User: The target is a putative pre-16S rRNA nuclease from the Microgenomates group.

Target sequence: MRILGIDFGIAKIGLAITDNSLAQPLGVIKNHRETLNKIIQIIEQEGIERIVIGVSEGEIGQKAQEYGQRLKETTSLEVFFQDETLTTKEAIAKMIEAGKRKKYRQEKEDAFAAAIILQAYLDKQNV

Starting nanobody, numbered sequentially: QVQLVESGGGLVQAGGSLRLSCAASRSLDDFSSMGWYRQAPGKQRELVADILFVGITEYADSVKGRFTIARDNAKNTAYLQMNSLKPEDTAVYYCNALYRRDWGSELWGQGTQVTVSS

Backbone model:
Amino acid sequence: MRILGIDFGIAKIGLAITDNSLAQPLGVIKNHRETLNKIIQIIEQEGIERIVIGVSEGEIGQKAQEYGQRLKETTSLEVFFQDETLTTKEAIAKMIEAGKRKKYRQEKEDAFAAAIILQAYLDKQNV
Amino acid sequence: QVQLVESGGGLVQAGGSLRLSCAASRSLDDFSSMGWYRQAPGKQRELVADILFVGITEYADSVKGRFTIARDNAKNTAYLQMNSLKPEDTAVYYCNALYRRDWGSELWGQGTQVTVSS
């Protein structure tokens, strides 16, 4: 199953992808009026079957949920919300095992955050 | 060890064009994104252009419409076509790649100088 992970932000959106048990960062895009169409294009090109969006408390979490609802309405895909406060232990451990990413993570920080969110979701699904 | 090697930098007059190349020592299919960043003296490194594996591109507002990023998978090379160059484009340009399978470990080239004279 191909799953798209999203780290929603007001200015930038981080993206990650997987079709197995290991999430991988995909990239970062600007968040503006045309961005939803770019995400739909990714969904079509990669054959995405499910979307996972990280949510936090407060206003940014509410906007993330609204963005997820727009994606669900536009794509008809299932959209799941991953609580970001629950993502840290196992996802971080997998990132540490996979390599020294924090040593190299600089300009694409939001893509790594999206991969952490997606990985936490995958670990709960026992996949 | 995987390497990114930039070329195509140099001195050019305002209004001119340059084409930067970034040759990778392995298949571009190993990367989820490739792109170009630049750093002028005394400034922070900034995104110039990025291309995701899926073909989606992003550009800095200051270069949109003038610069074009492309990939050539057969040559394991990314290109940045820079047209209508301005003195403000003077910087060291760095190629960047994000690995698909190594938790997005980043690679950086050593940089190539682009100088645009008025």

All structures and effects here are computed predictions of the binding interface, not measurements.

Assume Leu52Phe is introduced into the nanobody. Is binding predicted to drop?

Model: Yes, sharply. Leu52 in CDR2 grazes the target's Leu26, Gly27, Ile29 and Ile42. The mutant has no reliable pose, perhaps because the ring is too bulky.

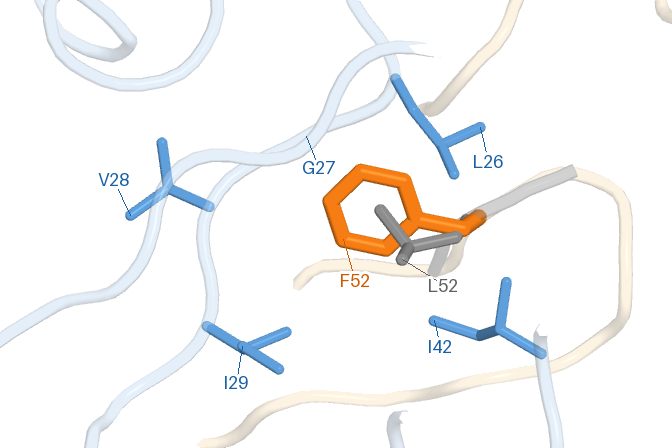
Leu52Phe overlaid on the baseline pose near Leu26, Ile29 and Ile42, with the old side chain gray, the new orange and target residues blue. Dashes in these pictures mark polar contacts in a single prediction; the text follows the consensus of the predictions, so the two can differ.

User: Would Ser33Lys lose grip on the target?

Model: Yes, its predicted grip loosens greatly, with no dependable pose. Ser33 in CDR1 hydrogen-bonds to the target's Lys108, which would probably repel another lysine.

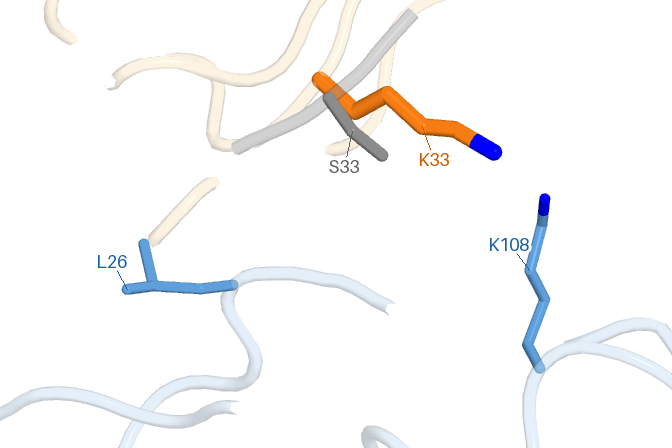
Ser33Lys with the target's Leu26 and Lys108.

User: Does Leu98Ile/Arg101Ala weaken or strengthen binding?

Model: It weakens predicted binding greatly. In CDR3, Leu98 nestles against the target's Pro25, Lys108 and Phe112, while Arg101 rests on Gln24 and makes a backbone hydrogen bond to it. The mutant's placement is uncertain, and either mutation could be responsible.

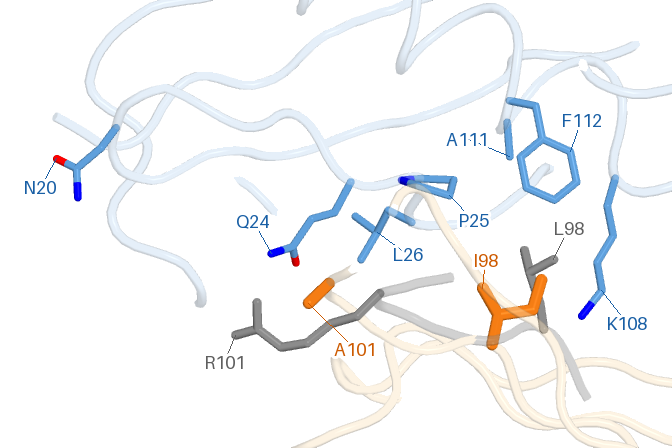
Leu98Ile/Arg101Ala with the target's Gln24, Pro25, Lys108 and Phe112.

User: With Gly104Glu, is binding predicted to drop?

Model: Yes, steeply, and no credible pose emerges. Gly104 in CDR3 only brushes the target's Phe112. The loop may need glycine's flexibility, or a charge may be unwelcome beside that ring.

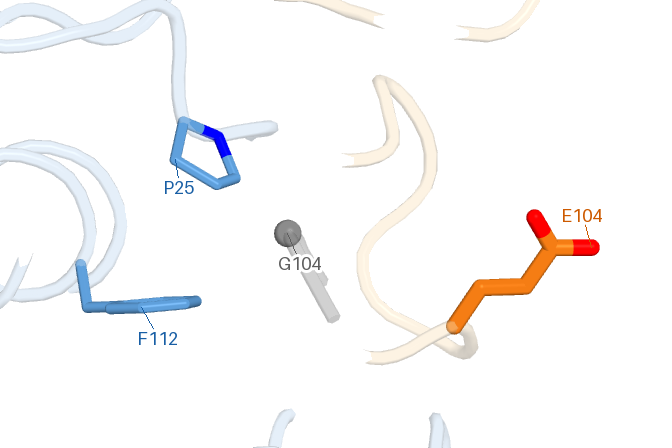
Gly104Glu overlaid on the baseline pose near the target's Pro25 and Phe112.

User: Would Trp103Pro lose its grip?

Model: Yes, the modelled grip is far looser and the pose unresolved. Trp103 in CDR3 lies against the target's Met95, Ala115 and Gln119. Proline offers less surface and may distort the loop.

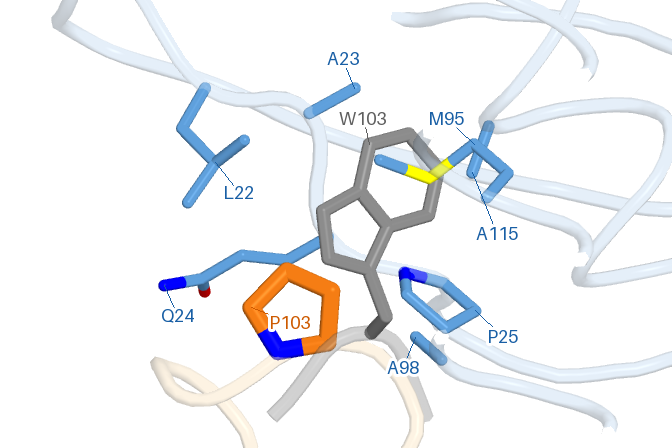
Trp103Pro with the target's Met95 and Ala115.

User: Does Leu98Pro weaken or strengthen binding?

Model: It weakens predicted binding, leaving no trustworthy pose. Proline probably cannot match leucine's reach toward the target's Pro25, Lys108 and Phe112.

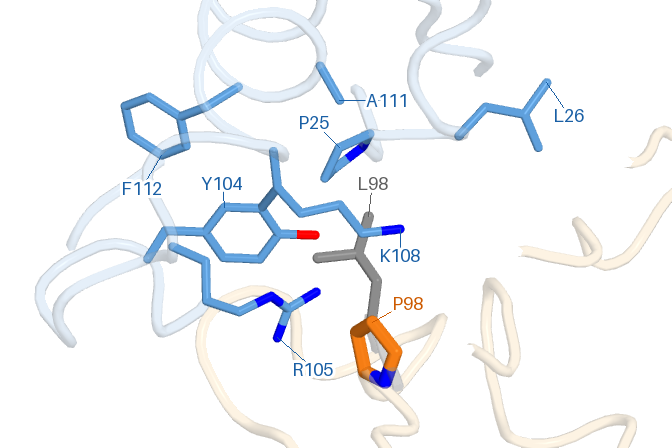
Leu98Pro with the target's Pro25, Lys108 and Phe112.

User: Assume Arg101Phe/Glu106Lys is introduced. Is binding predicted to drop?

Model: Yes, heavily, with no settled pose. Arg101 contacts the target's Gln24, and Glu106 in CDR3 skims the target's stretch from Tyr104 to Lys108. Reversing the charge near Arg105 and Lys108 could be costly, but the two mutations cannot be separated.

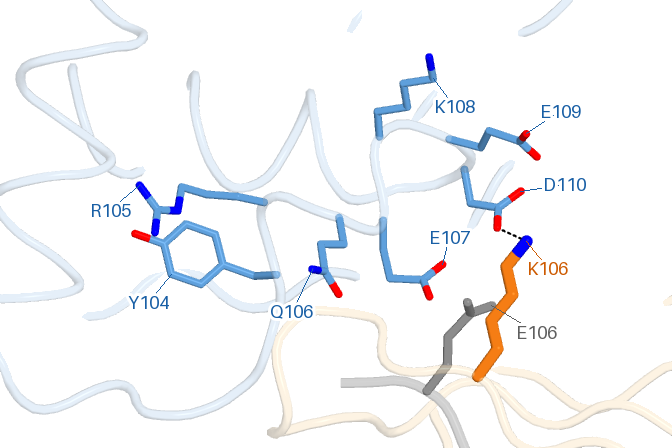
Glu106Lys beside the target's Arg105, Glu107 and Lys108.

User: Would Thr57Ile/Leu98Ile lose grip?

Model: Yes, its predicted grip loosens greatly. Thr57 in CDR2 hardly meets the target's Lys38, whereas Leu98 is well packed. With no reliable pose, neither mutation can be singled out.

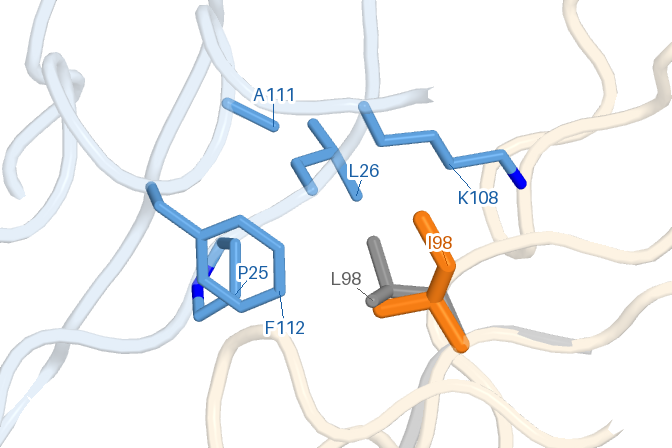
Leu98Ile from this pair, overlaid on the baseline pose near the target's Pro25 and Phe112.

User: Does Ser33Ala weaken or strengthen binding?

Model: It weakens predicted binding markedly, and the pose becomes uncertain. Alanine lacks the hydroxyl that bonds to the target's Lys108, suggesting that this position needs a polar partner for it.

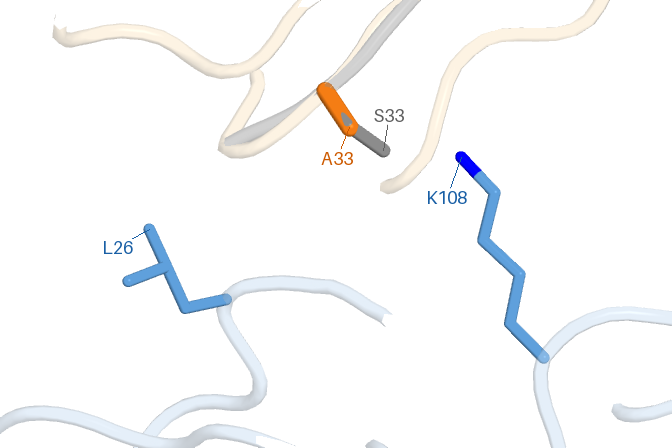
Ser33Ala overlaid on the baseline pose near the target's Leu26 and Lys108.

User: With Leu52Arg, is binding predicted to drop?

Model: Yes, sharply, without a credible pose. Arginine would bring a charge among the target's hydrophobic Leu26, Ile29 and Ile42. Like phenylalanine, it may also be too large.

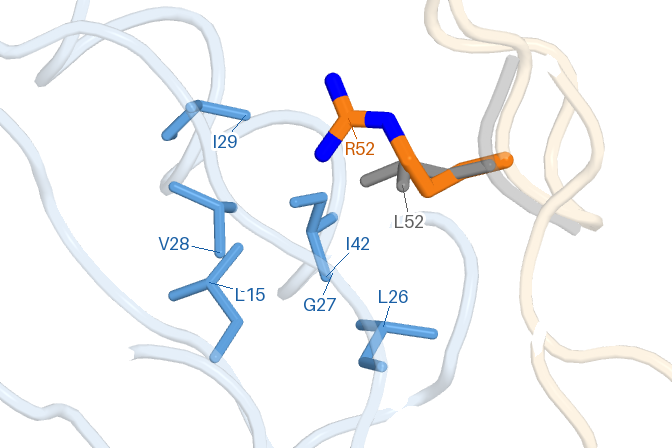
Leu52Arg overlaid on the baseline pose near the target's Leu26, Ile29 and Ile42.

User: Would Leu98Ile alone lose grip?

Model: Yes, its predicted grip is far looser, with no dependable pose. Isoleucine branches closer to the backbone and may fit poorly against the target's Pro25 and Phe112. This mutation could by itself explain both earlier pairs containing it.

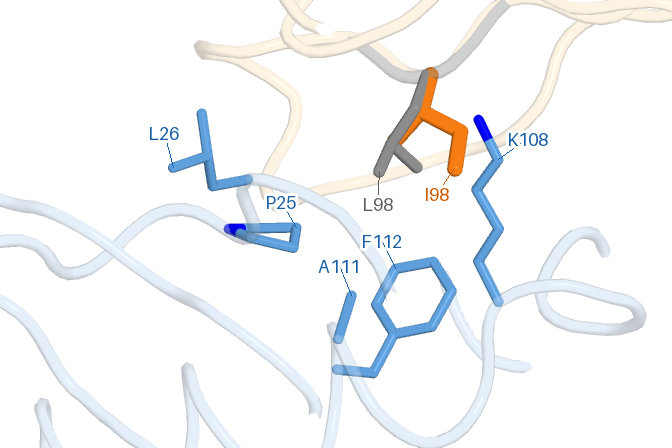
Leu98Ile alone, overlaid on the baseline pose near the target's Pro25, Lys108 and Phe112.

User: Does Ser32Tyr weaken or strengthen binding?

Model: It weakens predicted binding greatly. Ser32 in CDR1 hydrogen-bonds to the backbone of the target's Pro25 and Leu26 and sits against Leu26. The mutant's pose is unresolved, and tyrosine is probably too big to approach so closely.

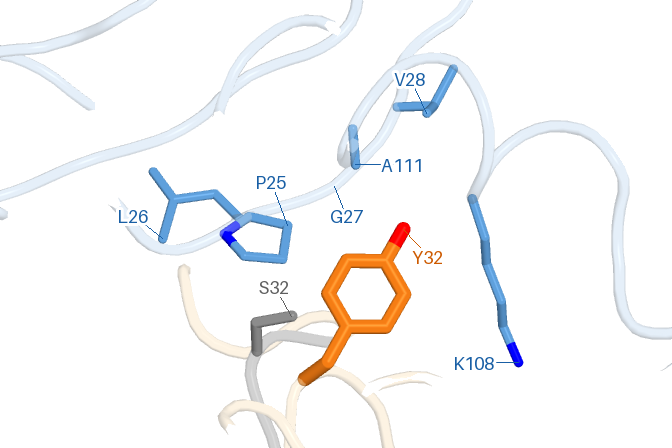
Ser32Tyr with the target's Pro25, Leu26 and Gly27.

User: Assume Ser32Leu instead. Is binding predicted to drop?

Model: Yes, steeply, again without a reliable pose. Leucine's side chain cannot hydrogen-bond to the target's backbone. Both substitutions suggest a need for something small and polar.

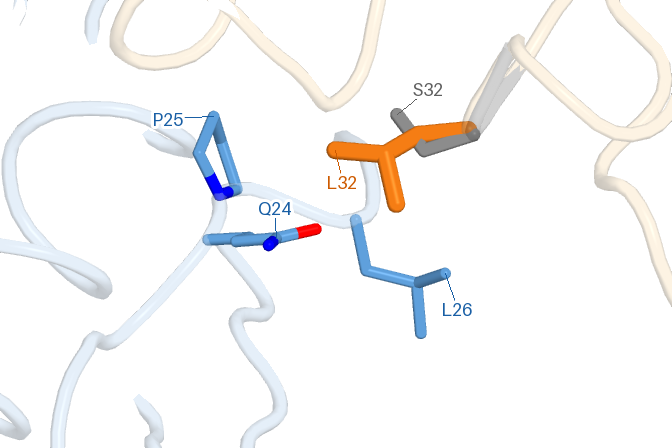
Ser32Leu overlaid on the baseline pose near the target's Pro25 and Leu26.

User: Would Arg101His lose grip?

Model: No, its predicted grip tightens greatly, and it becomes the baseline. His101 gives up arginine's packing and backbone bond with the target's Gln24, now only grazing it. Elsewhere, the nanobody's Glu58 and Glu106 gain hydrogen bonds to the backbone of the target's Lys30 and Lys108, respectively, and framework Trp108 meets the target's Tyr104. Trp103 leaves the target's Met95 and Ala115. Histidine's own contacts don't explain the gain, which may come from the interface resettling.

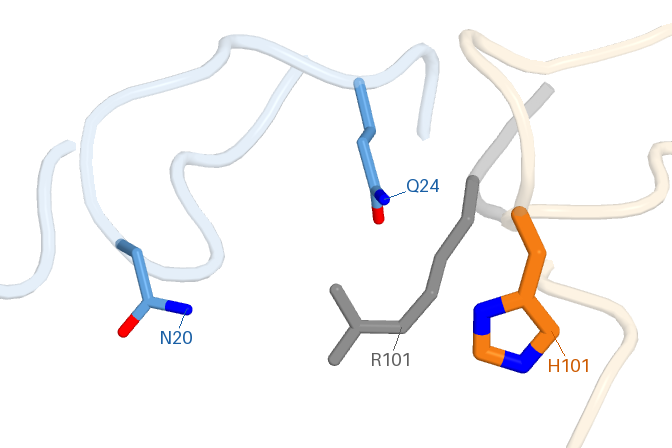
Arg101His with the target's Asn20 and Gln24.

User: Does Ser33Tyr/Leu98Ile weaken or strengthen binding?

Model: It weakens predicted binding greatly against the new baseline, and the pose changes. Position 33 trades its bond to the target's Lys108 for one to His32, and lies against Ile29 and Lys30. Ile98 moves from the target's Pro25, Lys108 and Phe112 to Val28, Ile29 and Lys30. Both leave their original partners, though tyrosine's share of the loss is unclear.

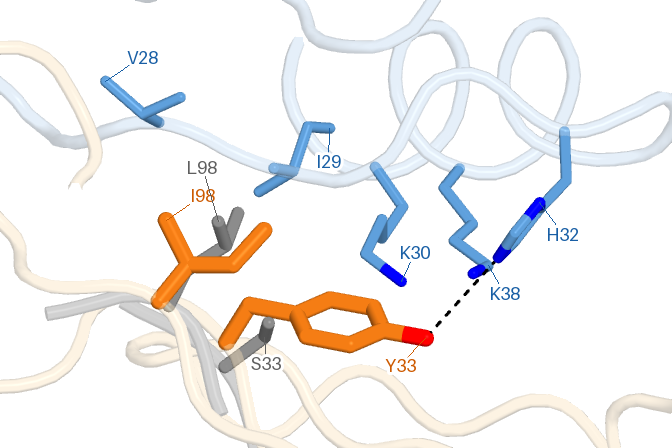
Ser33Tyr/Leu98Ile, with the old binder overlaid on the new pose, near the target's Val28, Ile29, Lys30 and His32.

User: With Ser33Gln/Phe53Arg, is binding predicted to drop?

Model: No, it is predicted to rise, making this the baseline. Gln33 lacks serine's bond to the target's Lys108 but lies against Lys108 and Gly27 and bonds to Val28's backbone. In CDR2, Phe53 rested on the target's Leu26 and Glu46, whereas Arg53 forms a salt bridge with Glu46, despite the like charge of the target's Arg2 nearby.

The nanobody's Tyr37 now bonds to the target's Lys108, Leu52 packs against Ile42, and Val54 against Gln45. Its Asn96 loses a bond to Lys108, while its Glu58 loses a backbone bond and Asp61 a salt bridge, both with Lys30. The gains apparently outweigh the losses, but neither mutation can take sole credit.

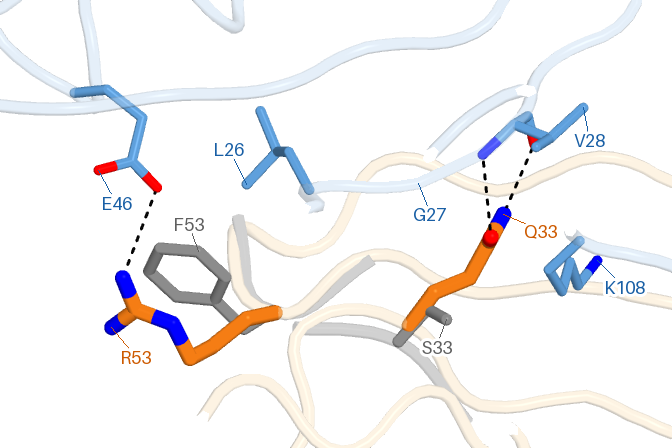
Ser33Gln/Phe53Arg with the target's Gly27, Val28, Glu46 and Lys108.

User: Would Arg100Met lose grip?

Model: No, its predicted grip tightens, and it is carried forward. Met100 in CDR3 keeps arginine's backbone hydrogen bond with the target's Gln24 and adds packing against it, which an uncharged, flexible side chain may do more easily. The nanobody's Asp102 gains a backbone bond to Gln24, Gln33 bonds to the target's Lys108, and Glu58 regains the backbone of the target's Lys30.

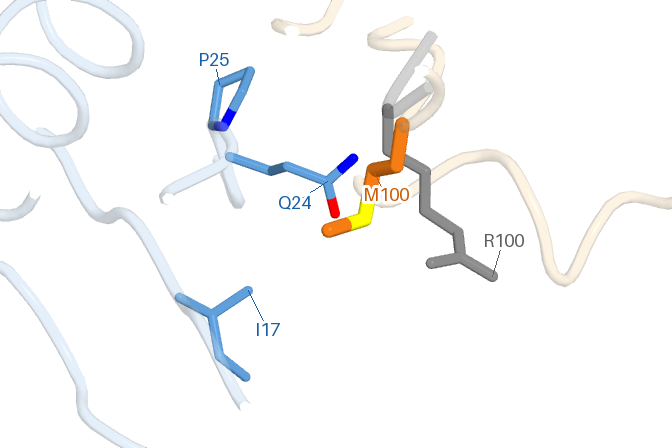
Arg100Met with the target's Ile17, Gln24 and Pro25.

User: Which design is best overall, and what does this target want?

Model: The best is Ser33Gln/Phe53Arg/Arg100Met/Arg101His, predicted to bind far better than the start, with a confidently modelled interface.

Final sequence: QVQLVESGGGLVQAGGSLRLSCAASRSLDDFSQMGWYRQAPGKQRELVADILRVGITEYADSVKGRFTIARDNAKNTAYLQMNSLKPEDTAVYYCNALYMHDWGSELWGQGTQVTVSS

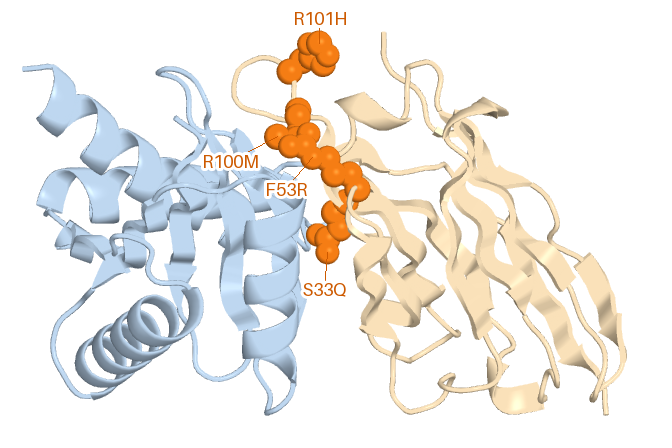
The final complex, with the target pale blue, the binder pale orange and the changed side chains as orange spheres.

The predictions favor surrounding the target's Lys108 with polar or acidic partners, here Gln33, Tyr37, Asp50 and Glu106. They favor a small hydrogen-bonding serine at 32 for the backbone of the target's Pro25 and Leu26, leucine at 98 against Pro25 and Phe112, and leucine at 52 against Ile42. The nanobody's Glu58 pairs with the target's Lys38, and Arg53 with Glu46, although Arg53's benefit appears only together with Gln33. Near the target's Gln24, Met100 and His101 are preferred to arginines.

The predictions argue against bulk at the nanobody's positions 32 and 52, lysine or alanine at 33, isoleucine or proline at 98, proline at 103 and glutamate at 104. Those mutants lack reliable poses, so the reasons remain inferences.